# Fitting an antibody to the PH domain of Docking protein 3

The site on the PH domain of human Docking protein 3 posed a mixed chemical problem. Its strands presented tryptophans and aliphatic side chains alongside charged ones, while its loops were rich in glycine and arginine. A binder for such a surface has to cover the nonpolar groups without taking water away from polar groups that it cannot partner.

Target sequence: PIKDGILYQQHVKFGKKCWRKVWALLYAGGPSGVARLESWEVRDGGLGAAGDRSAGPGRRGERRVIRLADCVSVLPADGESCPRDTGAFLLTTTERSHLLAAQHRQAWMGPICQLAF

Starting antibody Fv: VH: EVQLQESGPSLVKPSQTLSLTCSVTGDSRTLDFLSWIRKFPGNKLEYMGYIDFDGDTYYHPSLKSRISITRDTSKNQYYLQLNSVTTEDTATYYCASVNGTVWGAGTTVTVSS VL: DIVLTQSPATLSVTPGDSVSLSCRASQSVDPFLHWYQQKSHESPRLLIKYASSLVSGIPSRFSGSGSGTDFTLSINSVETEDFGMYFCQQWDVGLSTFGGGTKLEIK

Modelled complex:
């Protein structure tokens, strides 16, 4: 991967907009695969639930992939409420829009645009 | 460039609280998570937990009742507190970036009467 | 919890030999498998991240391979400065764990 770090991804839970913290990897296209953004949910608030004898949730969420060939646009989203000390941006694909936030959004938007377009 | 340095006591008595400081110099924006790791005699490494830039913490389940990781962003310092220590807590303690690219020099703590 | 099993525990070699160190995970850790070197009285040094990505500044004689549960660190033509401990680490978006280590020592 050419970039890794924390992103926040907006989703709707019980009718409310929420931000989930993810660890993201940005890949350039090459022998290992297509240019893509992979992400896994980071669980907030420590490991309290991990003590459940039913094994609880896994150590990380499922891998999610956004293929950069599917991207239509990457734009700042300045009017969005987002986590403290982050900036939001909207990554639109042929299937859906992904509202993301990052501490340094241009550090993500720039490379994503270069790889997608 | 980021540098990390641990500081604190080298000797702590059983049942006391171990308190360590990790001081950060340089551009701290390259730290997504700040982790505490310890190395026991016999070269066994244990990941103790982490704190991220927004203050969320994650602790090893075996330490959850005794550990606290905190920070002071105005001082660029992170803190490890481990309560009710025993001789089994004798180790070299490191702070490190979660991606493993930056480590402190380590500080050896002995728990002994 | 994910358990990482490193083998062998000790590997005795002569400088110039090529070696492979094994790390086996109790469940898939893709792509979150990393390799460290630790020499006496030093902090761990990251060699390989995400199974096969060589860290900048690490000599090209080091390489990583594998996926899923089986991973290998290879050193082509061991040099005298390479002797020491080698650890694999799984790190994902939760707890990290380390393998028990392999000691690379001079024969």
């Amino acid at each position: 991967p050419i970039k890794d770090g924390i992103l926040y991804q907006q989703h709707v839970k019980f009718g409310k907009k929420c931000w989930r913290k993810v660890w993201a990897l940005l890949y350039a296209g090459g022998p290992s695969g297509v240019a893509r953004l992979e992400s896994w949910e980071v669980r907030d608030g420590g490991l309290g639930a991990a003590g459940d004898r039913s094994a609880g949730p896994g150590r990380r969420g499922e891998r999610r992939v956004i293929r950069l060939a599917d991207c239509v646009s990457v734009l700042p989203a300045d009017g969005e409420s987002c986590p403290r000390d982050t900036g939001a941006f909207l990554l639109t694909t042929t299937e859906r829009s992904h509202l993301l936030a990052a501490q340094h959004r241009q550090a993500w938007m720039g490379p994503i645009c270069q790889l997608a377009f | 460039e980021v540098q990390l340095q641990e500081s604190g006591p080298s000797l702590v008595k059983p049942s006391q609280t171990l308190s360590l400081t990790c001081s950060v110099t340089g551009d701290s924006r390259t730290l997504d998570f700040l982790s505490w790791i310890r190395k026991f005699p016999g070269n066994k490494l244990e990941y103790m937990g982490y704190i991220d830039f927004d203050g969320d913490t994650y602790y090893h389940p075996s330490l959850k009742s005794r550990i606290s990781i905190t920070r002071d962003t105005s001082k660029n310092q992170y803190y490890l507190q481990l309560n009710s220590v025993t001789t089994e807590d004798t180790a070299t303690y490191y702070c490190a970036s979660v991606n493993g690219t930056v480590w402190g020099a380590g500080t050896t703590v002995t728990v002994s009467s | 919890d994910i358990v990482l099993t490193q083998s062998p525990a000790t590997l005795s070699v002569t400088p110039g030999d090529s070696v492979s160190l094994s790390c086996r995970a109790s469940q898939s850790v893709d792509p979150f498998l990393h390799w460290y070197q630790q020499k006496s009285h030093e902090s761990p040094r990251l060699l390989i991240k995400y199974a096969s990505s060589l860290v900048s500044g690490i000599p090209s004689r080091f390489s990583g391979s594998g996926s899923g549960t089986d991973f290998t660190l290879s050193i082509n033509s061991v040099e005298t400065e390479d002797f020491g401990m080698y650890f694999c680490q799984q790190w994902d978006v939760g707890l990290s764990t380390f393998g028990g280590g392999t000691k690379l020592e001079i024969k």

Residues are numbered sequentially along each chain, not by an antibody convention, and the binder's are marked heavy or light. Nothing was measured: the structures were predicted, and every effect on binding came from scoring the modelled interface. Each round tested a mutation on the baseline, the best design up to that point.

## Round 1: heavy F53I

Heavy F53I left predicted affinity about the same, and the starting design remained the baseline. In CDR-H2, the phenylalanine had rested against target I6, Y8, T86 and Q103, whereas the smaller isoleucine reached only Y8. A backbone hydrogen bond between light S28 and target R59 also disappeared. The contacts do not explain why these losses cost so little.

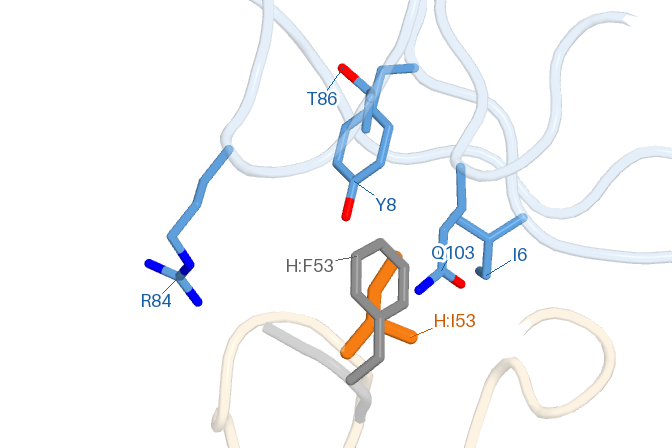
Heavy F53I, with the old side chain in gray, the new one in orange, and target I6, Y8, R84, T86 and Q103 in blue. Here and below, any dashes link polar atoms that lie close in one sampled model; only those that persist from model to model count as bonds in the text.

## Round 2: light V93P

Predicted affinity was higher with light V93P, which entered the baseline. This CDR-L3 valine had contacted target W23, V42 and R60. Proline kept the nonpolar partners, W23 and V42, but gave up R60, and light S28 lost its backbone hydrogen bond to target R59. Since proline restricts the backbone, it may have favored a loop shape suited to the hydrophobic patch.

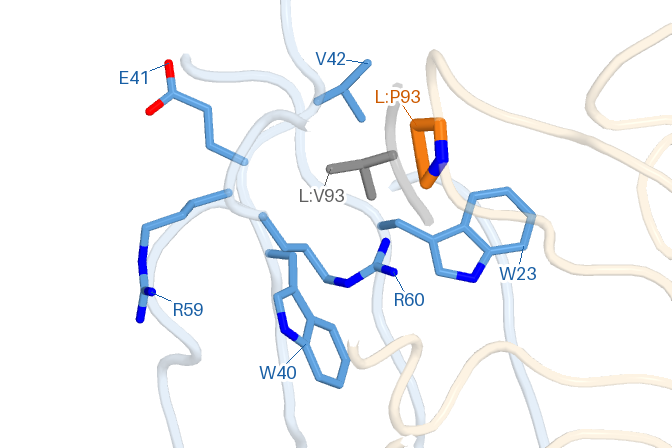
Light V93P beside target W23, W40, V42, R59 and R60.

## Round 3: light F32P

Light F32P was far inferior by the score and was discarded. The CDR-L1 phenylalanine had lain against target W23, W40 and R60, all side chains with flat groups that pair well with an aromatic ring. With proline, the antibody could not be placed reliably, so no new contacts could be read. Loss of the ring, distortion of the loop or both could have been responsible.

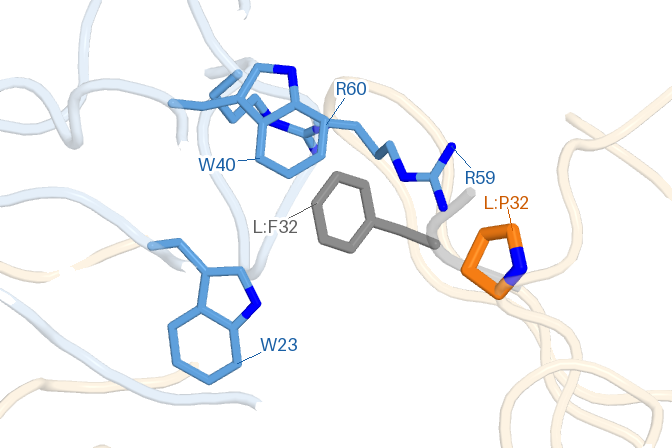
Light F32P with target W23, W40, R59 and R60.

## Round 4: light L95Q

Light L95Q scored about level with the baseline and was not kept. The CDR-L3 leucine had no consistent target partner, and glutamine only grazed target P57. Elsewhere, heavy D32 came into contact with target G5. A position so loosely engaged probably had little reason to prefer a nonpolar side chain to a polar one.

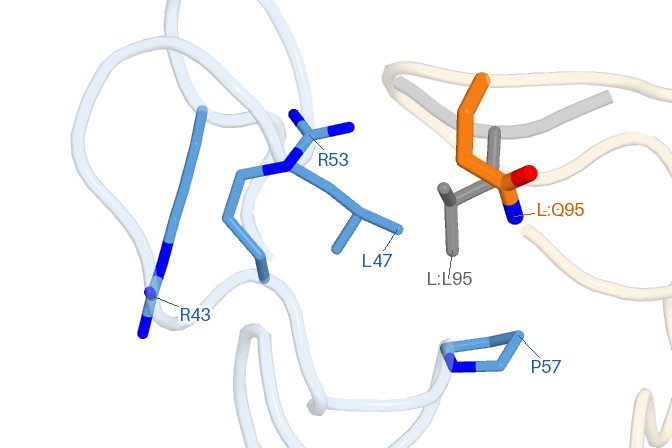
Light L95Q with target R43, L47, R53 and P57.

## Round 5: heavy V98S

Heavy V98S was superior by the score and was carried forward. Valine in CDR-H3 had pressed against target W23, which serine only brushed. Meanwhile, heavy D32 gained contact with target G5 and a hydrogen bond to the backbone of target I6, while heavy F33 lost contact with I6. The smaller, polar side chain may have let neighboring CDR-H1 settle differently against the strand, placing the benefit away from the mutation itself.

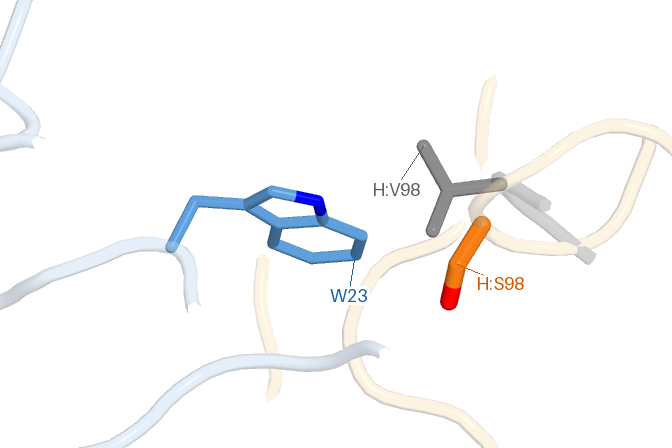
Heavy V98S beside target W23.

## Round 6: heavy N99V

With heavy N99V, predicted affinity was essentially unchanged, so asparagine stayed. This CDR-H3 residue had made glancing contact with target D4, and valine leaned on target W23 instead. Putting a nonpolar group against tryptophan is chemically reasonable, but here the added contact brought no evident advantage.

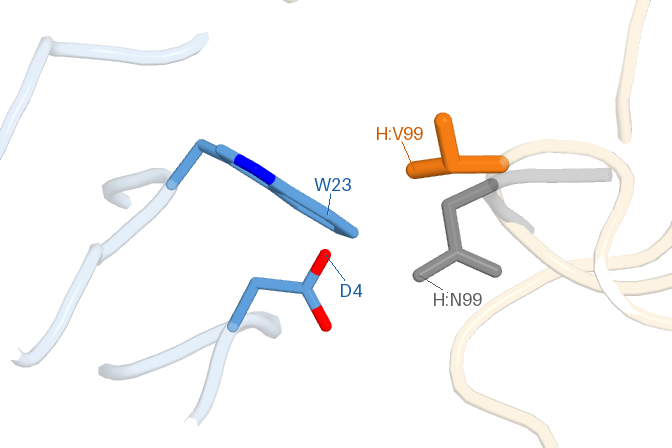
Heavy N99V with target D4 and W23.

## Round 7: light D30N

Light D30N made no appreciable difference to the score, and the baseline stood. Both aspartate and asparagine at this CDR-L1 position formed a backbone hydrogen bond with target R60. A bond of that kind can survive a side-chain swap, which may be why removing the negative charge was tolerated even near an arginine.

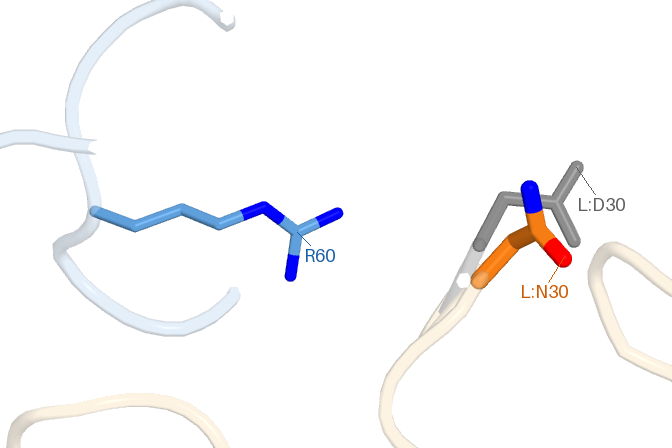
Light D30N beside target R60.

## Round 8: light S53A

The score was similar after light S53A, which was not adopted. Serine and alanine at this CDR-L2 position each just reached target P1. The mutation removed only a hydroxyl group, and that group apparently contributed little at the margin of the interface.

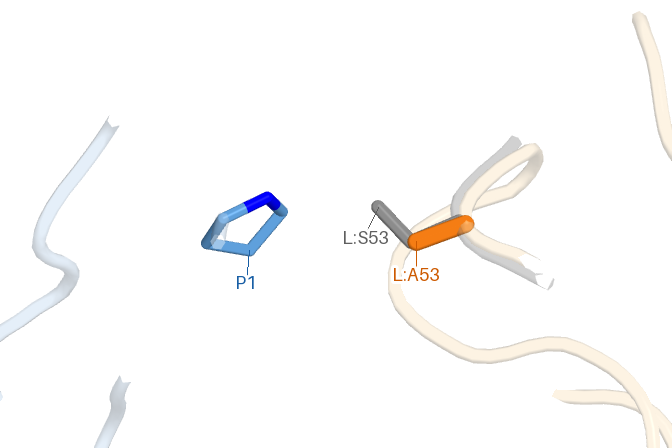
Light S53A beside target P1.

## Round 9: light Y50R

Predicted affinity was far lower with light Y50R, and tyrosine was retained. From CDR-L2, it had contacted target P1, D4 and L25 while hydrogen bonding to D4 and W23. The arginine variant gave no dependable binding arrangement. Although arginine could in principle pair with target D4, it probably could not replace a rigid ring that both covered nonpolar surface and positioned a hydroxyl.

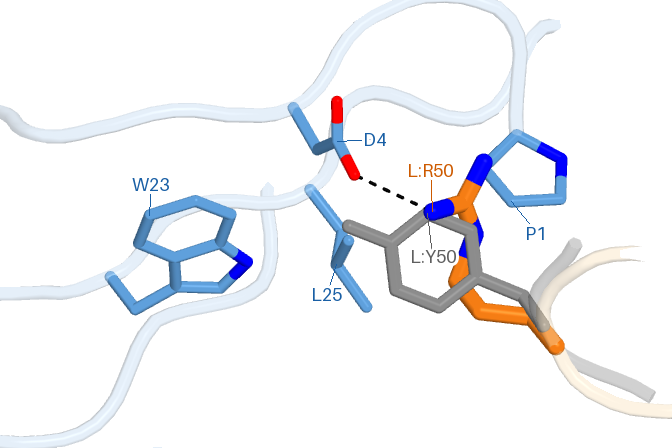
Light Y50R with target P1, D4, W23 and L25.

## Round 10: light F32W

Light F32W proved inferior by the score and was dropped. Phenylalanine had met target W23, W40 and R60, whereas the new side chain kept the tryptophans but lost R60. Aromatic character alone therefore seemed insufficient, and the larger indole may have fitted this space less well.

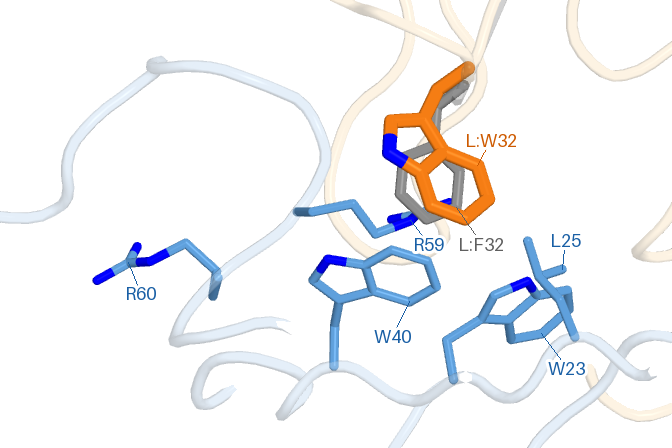
Light F32W with target W23, L25, W40, R59 and R60.

## Round 11: heavy D32E

Heavy D32E gave comparable predicted affinity and did not enter the baseline. The CDR-H1 aspartate had touched target G5 and I6 and hydrogen bonded to the I6 backbone. Glutamate preserved that bond and the G5 contact but no longer nestled against I6. Elsewhere, heavy F53 reached target D85 and heavy P61 reached target P57. The longer acid seemed to be accommodated without net benefit.

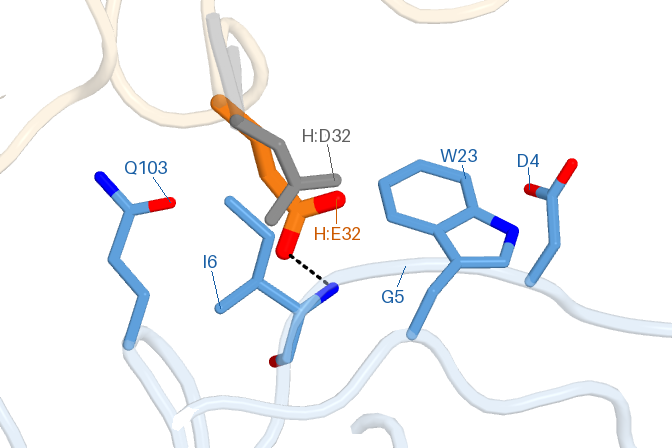
Heavy D32E with target D4, G5, I6, W23 and Q103.

## Round 12: heavy F33W

Heavy F33W lowered predicted affinity and was rejected. Phenylalanine at this CDR-H1 position had contacted target W23, and tryptophan added target I6. However, heavy D32 lost its hydrogen bond to the I6 backbone, and heavy R71 came near target R84, bringing positive charges together. The extra bulk may have disturbed the way the heavy chain sat, outweighing the added contact.

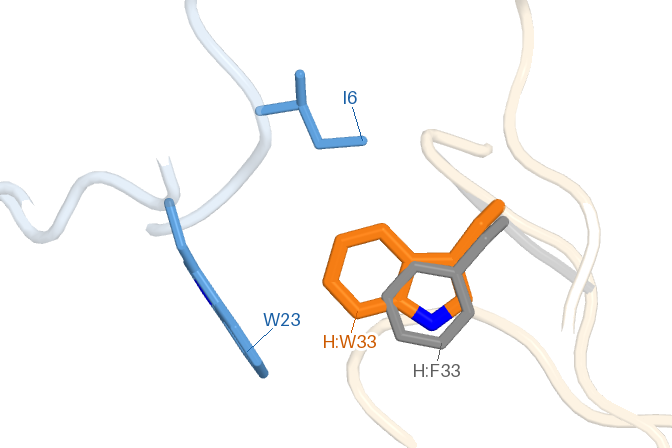
Heavy F33W with target I6 and W23.

## Round 13: heavy Y58Q

Heavy Y58Q was roughly equivalent by the score, leaving the baseline as it was. The CDR-H2 tyrosine had lain along target D44 and G45, while glutamine hydrogen bonded to the backbone of target R43. One way of engaging this target loop may simply have compensated for the other.

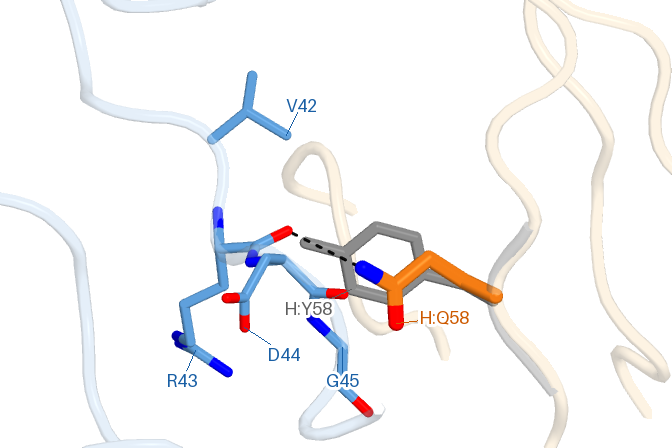
Heavy Y58Q with target V42, R43, D44 and G45.

## Round 14: light F32E

Light F32E gave far lower predicted affinity and was set aside. In place of a ring against target W23, W40 and R60, glutamate put a negative charge near target D4. The antibody moved on the target: light P31 traded target W40 for L25, light Y50 lost its hydrogen bond to target W23, and heavy D32 left target G5. Repulsion probably compounded the loss of the ring. Taken with the proline and tryptophan results, this suggested a need for a nonpolar ring of phenylalanine's size.

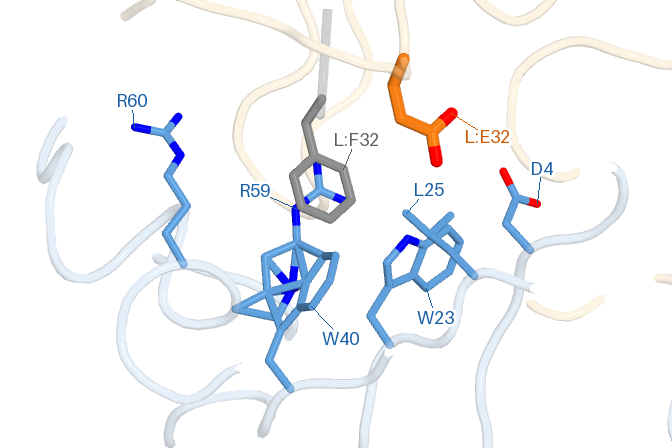
Light F32E with target D4, W23, L25, W40 and R60.

## Round 15: heavy F33L

Heavy F33L was superior by the score and became part of the baseline. Leucine only skimmed target W23, against which phenylalanine had rested. Light F32 also lost contact with W23, and heavy D32 lost its hydrogen bond to the target I6 backbone. These losses do not account for the gain, although the order of leucine over phenylalanine over tryptophan suggested that less bulk suited this position. The same hydrogen bond had vanished with heavy F33W, so its loss alone could not explain that earlier decline.

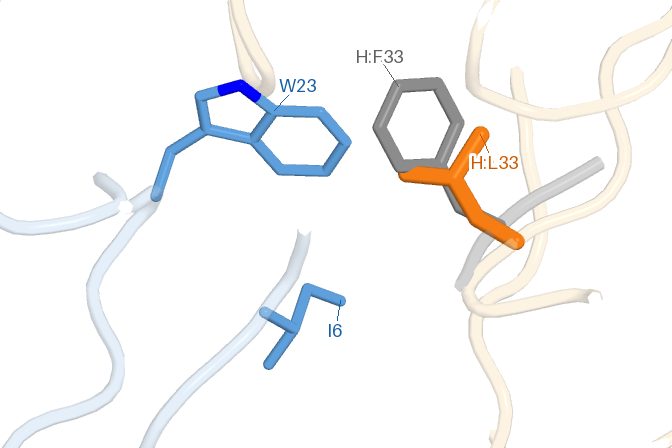
Heavy F33L with target I6 and W23.

## Round 16: light L95S

Predicted affinity held about steady with light L95S, and leucine was kept. By now the leucine lay against target G58, whereas serine found no lasting partner and the antibody's placement changed. As with glutamine earlier, the result suggested that this side chain contributed little.

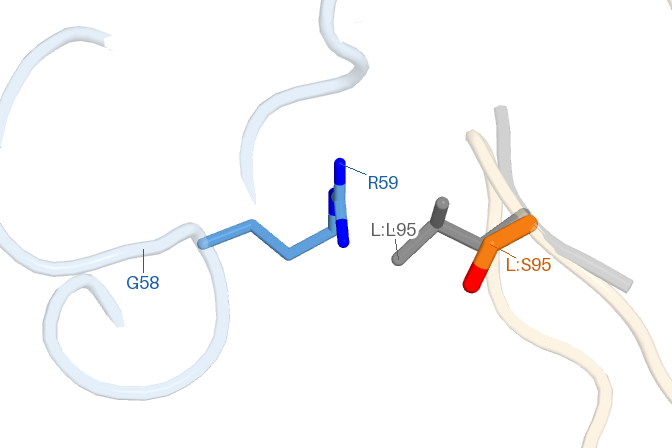
Light L95S with target G58 and R59.

## The final design

The best design was light V93P + heavy V98S + heavy F33L. Its predicted affinity was far higher than that of the starting antibody, and its interface was modelled with confidence.

Final sequence: VH: EVQLQESGPSLVKPSQTLSLTCSVTGDSRTLDLLSWIRKFPGNKLEYMGYIDFDGDTYYHPSLKSRISITRDTSKNQYYLQLNSVTTEDTATYYCASSNGTVWGAGTTVTVSS VL: DIVLTQSPATLSVTPGDSVSLSCRASQSVDPFLHWYQQKSHESPRLLIKYASSLVSGIPSRFSGSGSGTDFTLSINSVETEDFGMYFCQQWDPGLSTFGGGTKLEIK

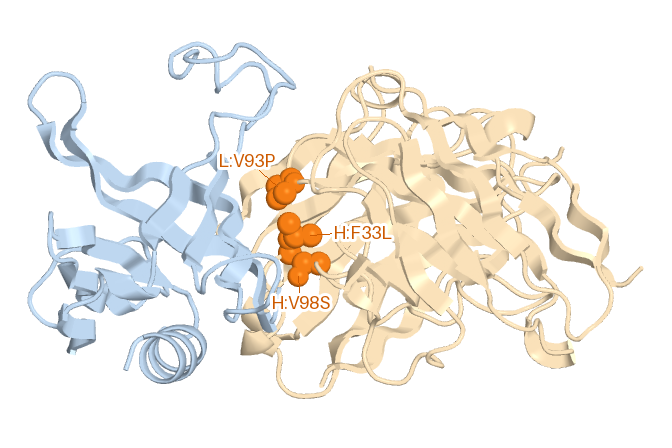
The whole final complex, with the target in pale blue, the binder in pale orange, and the side chains of light V93P + heavy V98S + heavy F33L as orange spheres.

## What this target wants from a binder

The predictions most clearly favored keeping the aromatic residues at light 32 and light 50. Light 32 was best as phenylalanine, lying against target W40 and R60. At light 50, tyrosine covered target P1 and L25 and hydrogen bonded to D4 and W23. Around target W23, the predictions preferred proline at light 93 and smaller side chains on the heavy chain: serine at 98 and leucine at 33.

Other parts of the modelled interface were never mutated, so their importance is only inferred. Heavy D52, D54 and D56 formed salt bridges with target K21, and light D92 did so with target R60, which argues for acids at those positions. Light W91 and P31 supplied nonpolar surface against target W23 and W40, respectively. Heavy 32, 53, 58 and 99 and light 30, 53 and 95 tolerated the substitutions tried.

The predictions argued against proline, glutamate or tryptophan at light 32, arginine at light 50, and added bulk at heavy 33. Overall, they favored well-fitted light-chain rings with modestly sized heavy-chain neighbors, even where a larger side chain would have touched more of the target.